Biochemist: Which surface does the binder cover? The target is a Retrotransposon gag domain-containing protein from Sesamum, possibly just one domain of it.

Target: MIFLKEFADKYTPPIFRNRKKVEFLELKQNELYVAEYELQFVQLTKYAPKEVSIDELRRDKFERGLRLKIREKIAIKPSSYGALMEVTLRAEETSLERSSTEAK

Starting minibinder, 79 residues: SEELEEELERELRRLERAIRSAANLILRFARFIQESVEEGDSPEDLEFYMESYRRIVPYMVRRAARMIRRARELEERAQ

Structural biologist: A mostly helical face. The binder's two helices lie across the target's stretch from Tyr33 to Lys46, and the second also reaches Arg58 and the helix running from Tyr81 to Glu97. Every structure and binding effect here is computed, not measured.

Biochemist: Each step is compared with the baseline, the best design so far. True or false: F29H boosts affinity.

Structural biologist: True, predicted affinity rises greatly. In the binder's first helix, Phe29 lies against the target's Leu39 and Val42. Histidine keeps Leu39, gives up Val42 and hydrogen-bonds to the target's Gln43. A ring with polar nitrogens probably suits this border between greasy and polar surface. This becomes the baseline.

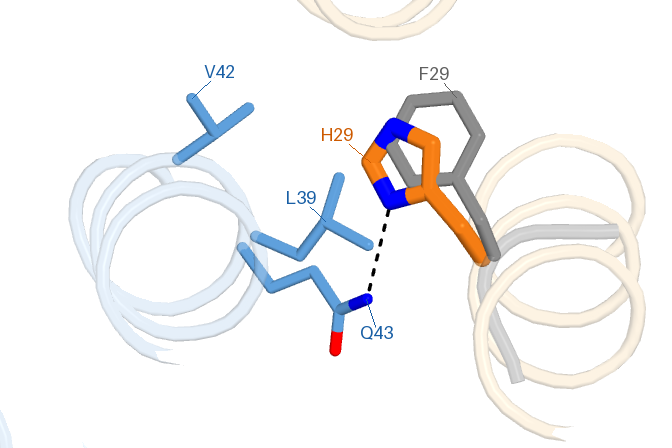
F29H beside the target's Leu39, Val42 and Gln43, with the old side chain gray, the new one orange and target residues blue. Each close-up shows one of several predicted models, with close polar atoms joined by dashes; a bond that most other predictions lack is treated as absent in the text.

Biochemist: Is I56F an improvement over that baseline?

Structural biologist: No, it's a predicted step backward. In the second helix, Ile56 touches the target's Ala35, Glu38 and Leu39. Phenylalanine keeps only Ala35, and the binder's Arg63 loses its hydrogen bond to the target's Tyr33. The ring seems to fit poorly in these surroundings.

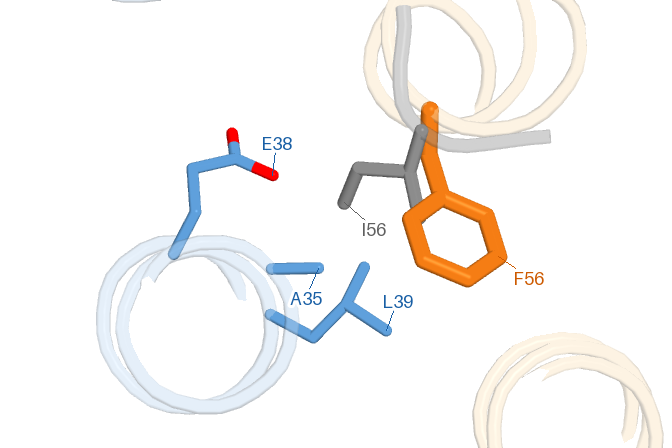
I56F with the target's Ala35, Glu38 and Leu39.

Biochemist: Pick the word for M60S binding: stronger or weaker?

Structural biologist: Weaker, as modelled. In this baseline, neither methionine nor serine at that second-helix position holds a steady contact with the target, so the contacts don't explain it.

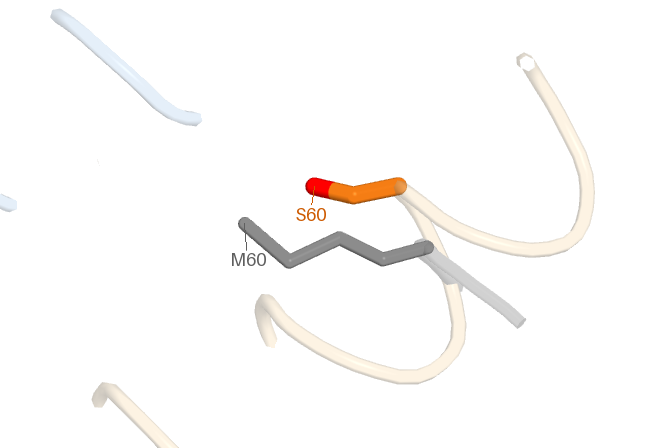
M60S, with no target residue near enough to draw.

Biochemist: Any binding penalty from S52P, R54K, R55Q and R66A together?

Structural biologist: None is predicted, and no bonus either. All sit in the second helix. Pro52 replaces serine's hydrogen bond to the target's Glu38 with packing on Glu38, Leu39 and Val42. Gln55 keeps the target's Met85 but loses the Glu38 salt bridge, Ala66 drops the bridges to Glu93 and Glu97, and position 54 makes no lasting contact either way. New packing may offset the lost charge pairs. The baseline stays.

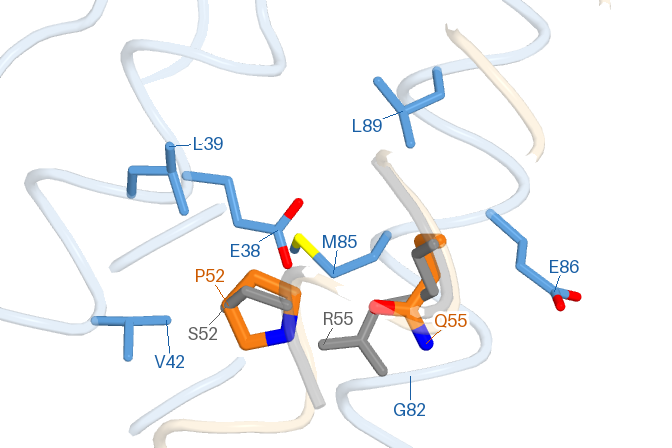
R55Q and S52P near the target's Glu38, Leu39, Val42 and Met85.

Biochemist: Does Y53L disrupt association with the target?

Structural biologist: Yes, the prediction is poorer. Neither side chain steadily touches the target. Tyr53 might support the binder's own fold, but that is a guess.

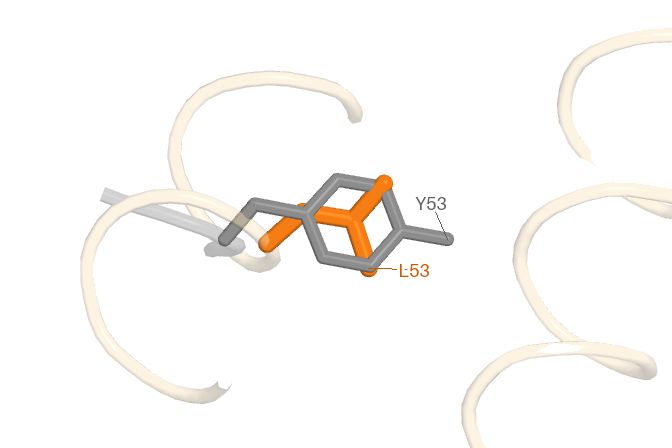
Y53L, with no target residue within drawing range.

Biochemist: What's your verdict on F32I, R54Q, R62M and R66K?

Structural biologist: Unfavourable; computed binding falls sharply. The first helix's Phe32 rests on the target's Gln43 and Lys46, whereas isoleucine touches Leu39 and Gln43. Met62 loses arginine's salt bridge to the target's Glu93, Lys66 preserves its bridges, and position 54 stays uninvolved. The binder shifts, breaking hydrogen bonds from its His29 to Gln43 and its Ser36 to Lys46. No single swap can be blamed.

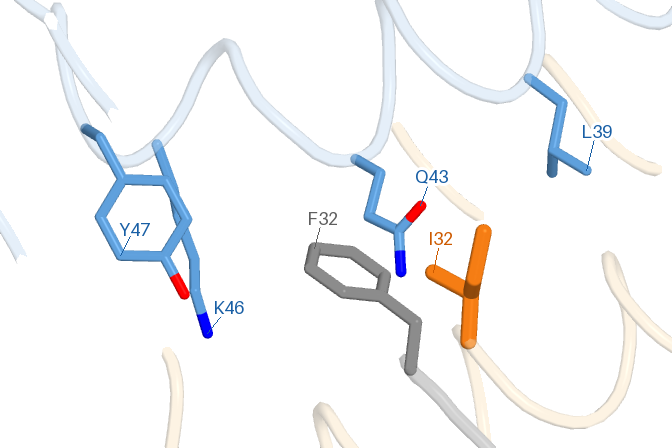
F32I with the target's Leu39, Gln43, Lys46 and Tyr47.

Biochemist: True or false: Y49A raises affinity.

Structural biologist: False; predicted affinity drops steeply. Tyr49, in the second helix, packs against the target's Val42, which alanine hardly reaches. The binder repositions, and its His29 and Ser36 again lose their hydrogen bonds. The ring probably acts as a prop that sets how the binder sits.

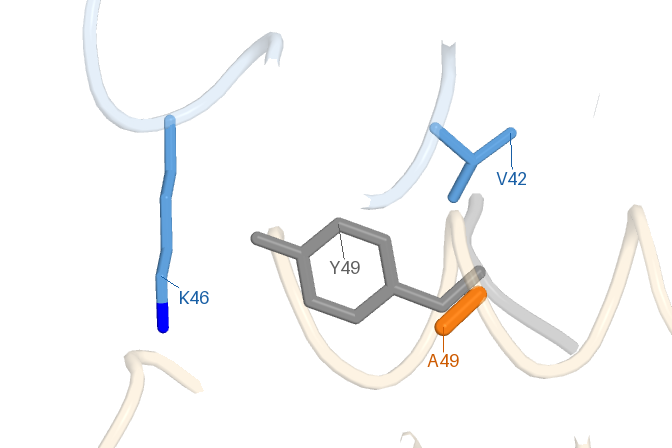
Y49A beside the target's Val42 and Lys46.

Biochemist: Do F32H, D41Y, R55Y and R62Q together improve on the baseline?

Structural biologist: No, they're a setback in the model. His32 trades the target's Lys46 for Val42. In the binder's loop, Tyr41 replaces aspartate's salt bridge to Lys46 with a hydrogen bond and packing. Tyr55 and Gln62 give up bridges to the target's Glu38 and Glu93, and the binder moves. Lost charge pairing is a plausible cause, though the swaps can't be separated.

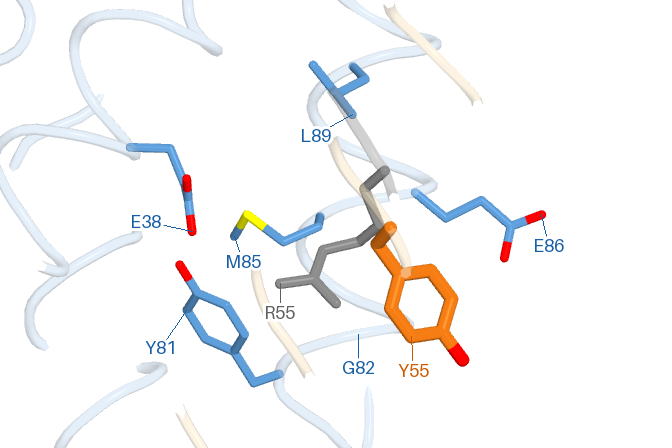
R55Y near the target's Glu38, Gly82, Met85 and Glu86.

Biochemist: Stronger or weaker with R28L?

Structural biologist: Weaker, by prediction. Both side chains merely graze the target's Gln43 from the first helix. The binder's Ser36 loses its hydrogen bond to the target's Lys46, so the effect may be indirect.

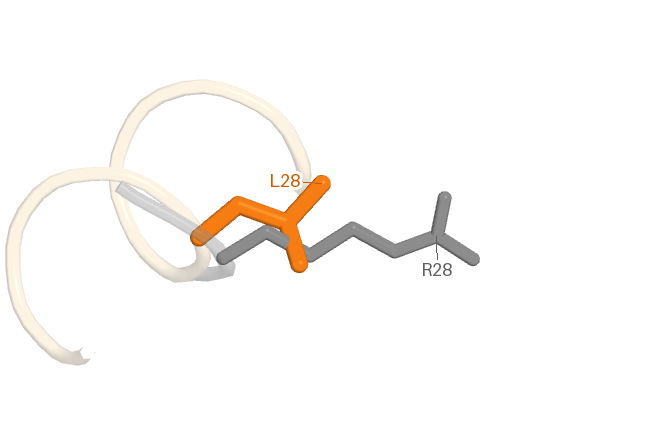
R28L, with no target residue close enough to show.

Biochemist: Is there a penalty for combining L25N, F48Y, I56F and M60S?

Structural biologist: None; it's a predicted bonus, and the new baseline. In the second helix, Tyr48 keeps phenylalanine's packing on the target's Val42, Arg58 and Tyr81, and adds hydrogen bonds to the last two. Asn25 retains the target's Leu39 but leaves Glu36, which Phe56 now touches along with Ala35 and Leu39. Ser60 has no steady partner. The new hydroxyl is an appealing explanation, but no variant isolates it. I56F and M60S each scored as losses alone, so context evidently matters.

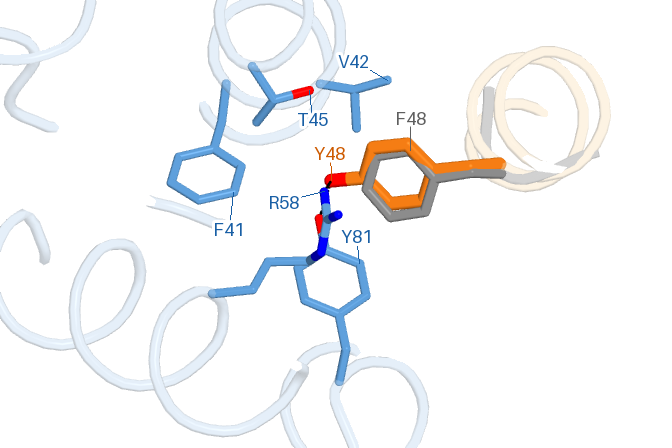
F48Y among the target's Phe41, Val42, Thr45, Arg58 and Tyr81.

Biochemist: Does F32N disrupt association?

Structural biologist: Yes, severely, in the prediction. No reliable binding arrangement emerges, so there are no new contacts to describe. Asparagine is probably too small and polar to replace the ring lying across the target's Gln43 and Lys46.

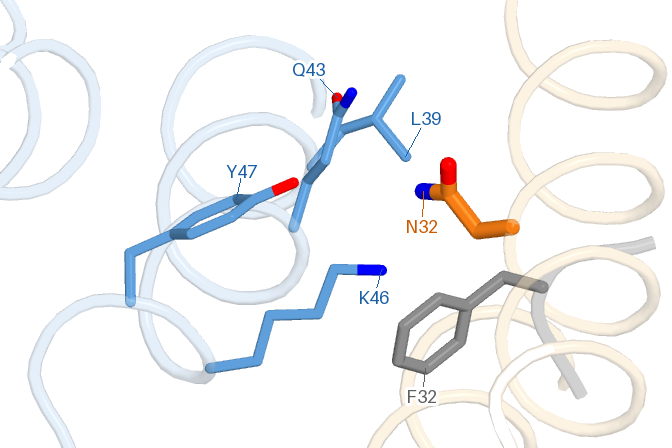
F32N with the target's Leu39, Gln43, Lys46 and Tyr47.

Biochemist: And the verdict on D41S?

Structural biologist: Strongly unfavourable for expected binding. Short, neutral serine cannot keep the loop's salt bridge to the target's Lys46. The binder's Tyr48 also loses its hydrogen bonds to the target's Arg58 and Tyr81, suggesting that the charge pair steadies this end of the interface.

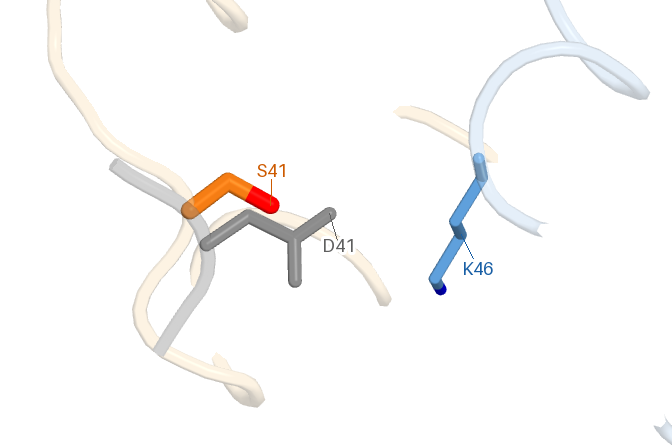
D41S opposite the target's Lys46.

Biochemist: True or false: L12K, H29F, Y48W and Y59S together boost affinity.

Structural biologist: False; modelled affinity goes down. Phe29 regains the target's Val42 but cannot hydrogen-bond to Gln43. Trp48 spreads onto the target's Phe41 and Thr45, yet loses tyrosine's hydrogen bonds. Ser59 gives up packing on the target's Tyr33 and Ala35, and position 12 has no steady contact. Reversing the first step probably contributes, and broader packing doesn't rescue the set.

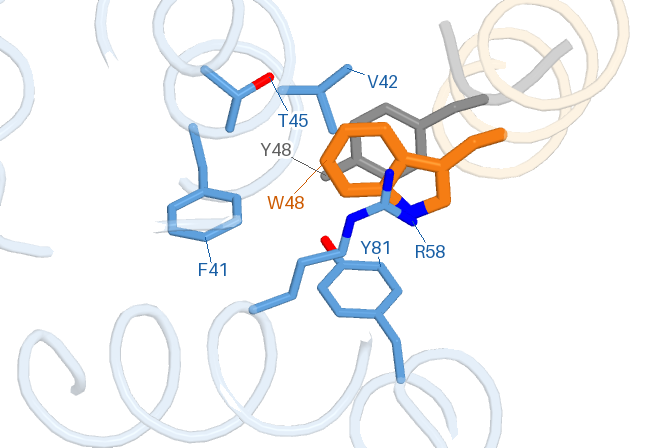
Y48W among the target's Phe41, Val42, Thr45, Arg58 and Tyr81.

Biochemist: Is S52W an improvement?

Structural biologist: No, it's predicted to lose ground. Ser52 only brushes the target here, while tryptophan packs on its Glu38 and Leu39. But the binder's Tyr49 comes off Val42, and Tyr48 loses its hydrogen bond to the target's Tyr81. Proline was tolerated within an earlier set, so bulk may be the trouble.

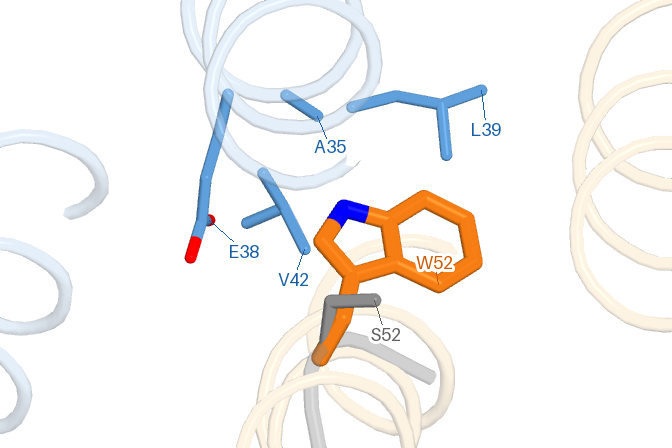
S52W beside the target's Ala35, Glu38, Leu39 and Val42.

Biochemist: Which word fits Y59F, stronger or weaker?

Structural biologist: Stronger, as computed, and it becomes the baseline. Both rings pack from the second helix onto the target's Tyr33 and Ala35, and the binder's Arg63 actually loses a salt bridge to the target's Glu36. The contacts don't explain the gain; perhaps an unpartnered hydroxyl is costly to shield from water.

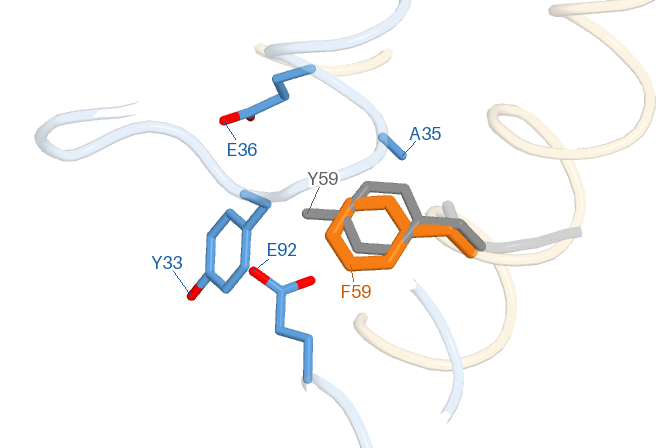
Y59F with the target's Tyr33, Ala35, Glu36 and Glu92.

Biochemist: Any penalty from Y49W?

Structural biologist: Yes, a heavy predicted one. Tyrosine sits on the target's Val42, but with tryptophan the binder finds no convincing placement. Since alanine also fares badly, the site seems to need a ring of about tyrosine's size.

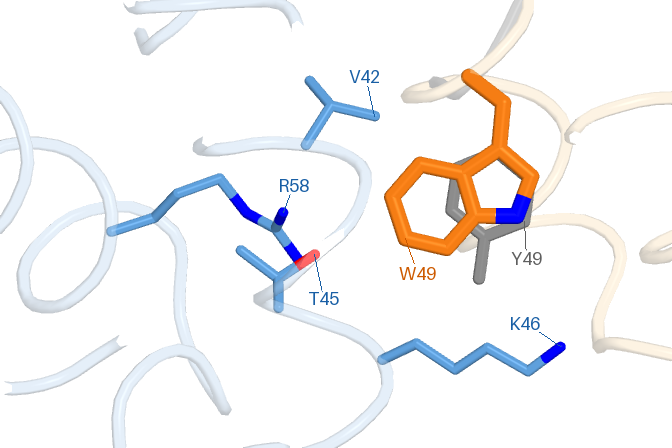
Y49W near the target's Val42, Thr45, Lys46 and Arg58.

Biochemist: Do R55N, F56H, F59N and R63Q disrupt association?

Structural biologist: Yes, badly, according to the model, which yields no trustworthy complex. The set removes Arg55's salt bridge to the target's Glu38, both phenyl rings around Ala35, and the arginine that hydrogen-bonds to Tyr33. Losing so much charge and nonpolar surface at once probably leaves the second helix little to hold with.

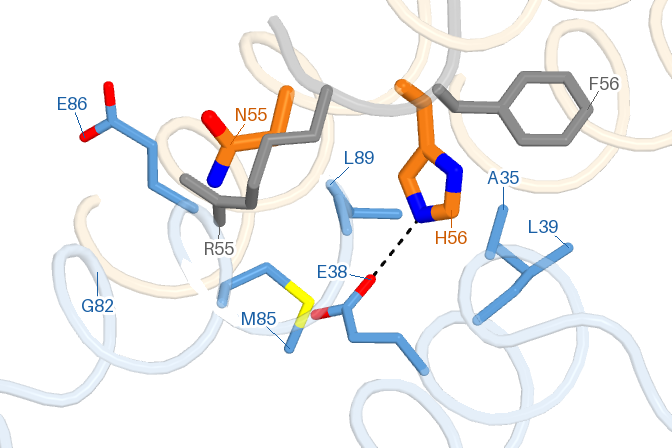
R55N and F56H near the target's Ala35, Glu38, Leu39 and Met85.

Biochemist: What verdict for F59I?

Structural biologist: Unfavourable; predicted binding declines. Isoleucine keeps the target's Ala35 and reaches Leu89 but lets go of Tyr33. A flat ring likely meets that tyrosine better than a branched chain does.

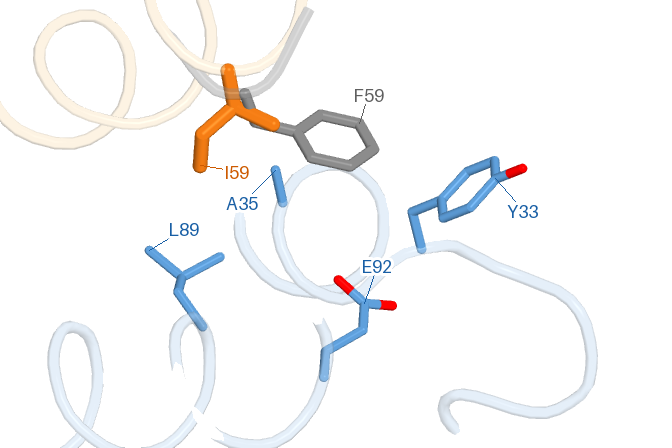
F59I with the target's Tyr33, Ala35, Leu89 and Glu92.

Biochemist: So which design is best overall?

Structural biologist: The one carrying L25N, F29H, F48Y, I56F, Y59F and M60S. It is predicted to bind far better than the start, with a confidently modelled interface.

Final design: SEELEEELERELRRLERAIRSAANNILRHARFIQESVEEGDSPEDLEYYMESYRRFVPFSVRRAARMIRRARELEERAQ

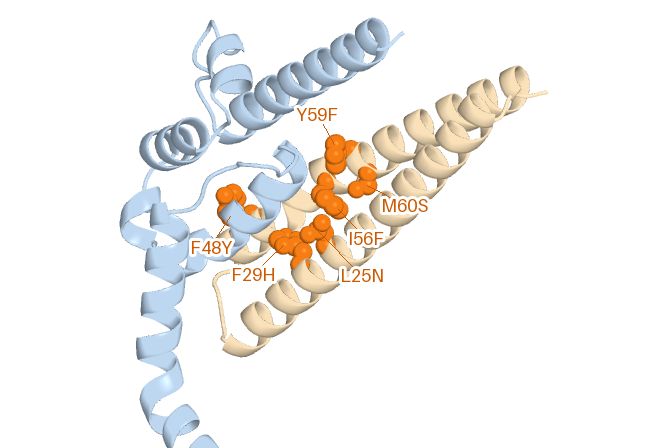
The final complex, target pale blue and binder pale orange, with side chains that differ from the start as orange spheres.

Biochemist: What does this target want from a binder?

Structural biologist: The predictions favor well-fitted rings edged by polar partners. On the binder, that means histidine at 29 to hydrogen-bond with the target's Gln43, phenylalanine at 32 across Gln43 and Lys46, tyrosine at 49 on Val42, and phenylalanine at 59 against Tyr33 and Ala35. The loop needs an acidic residue at 41 facing the target's Lys46. Tyr48 and Phe56 belong to the best design too, though their support comes only from a combined step. The binder's Arg55 and Arg66 pair with target glutamates, but appear replaceable when other changes compensate.

The predictions argue against tryptophan at 49 or 52, shrinking the rings at 32 or 49, and neutralizing Asp41. They also warn against treating the binder's Arg28 or Tyr53 as free to change just because they have little contact with the target.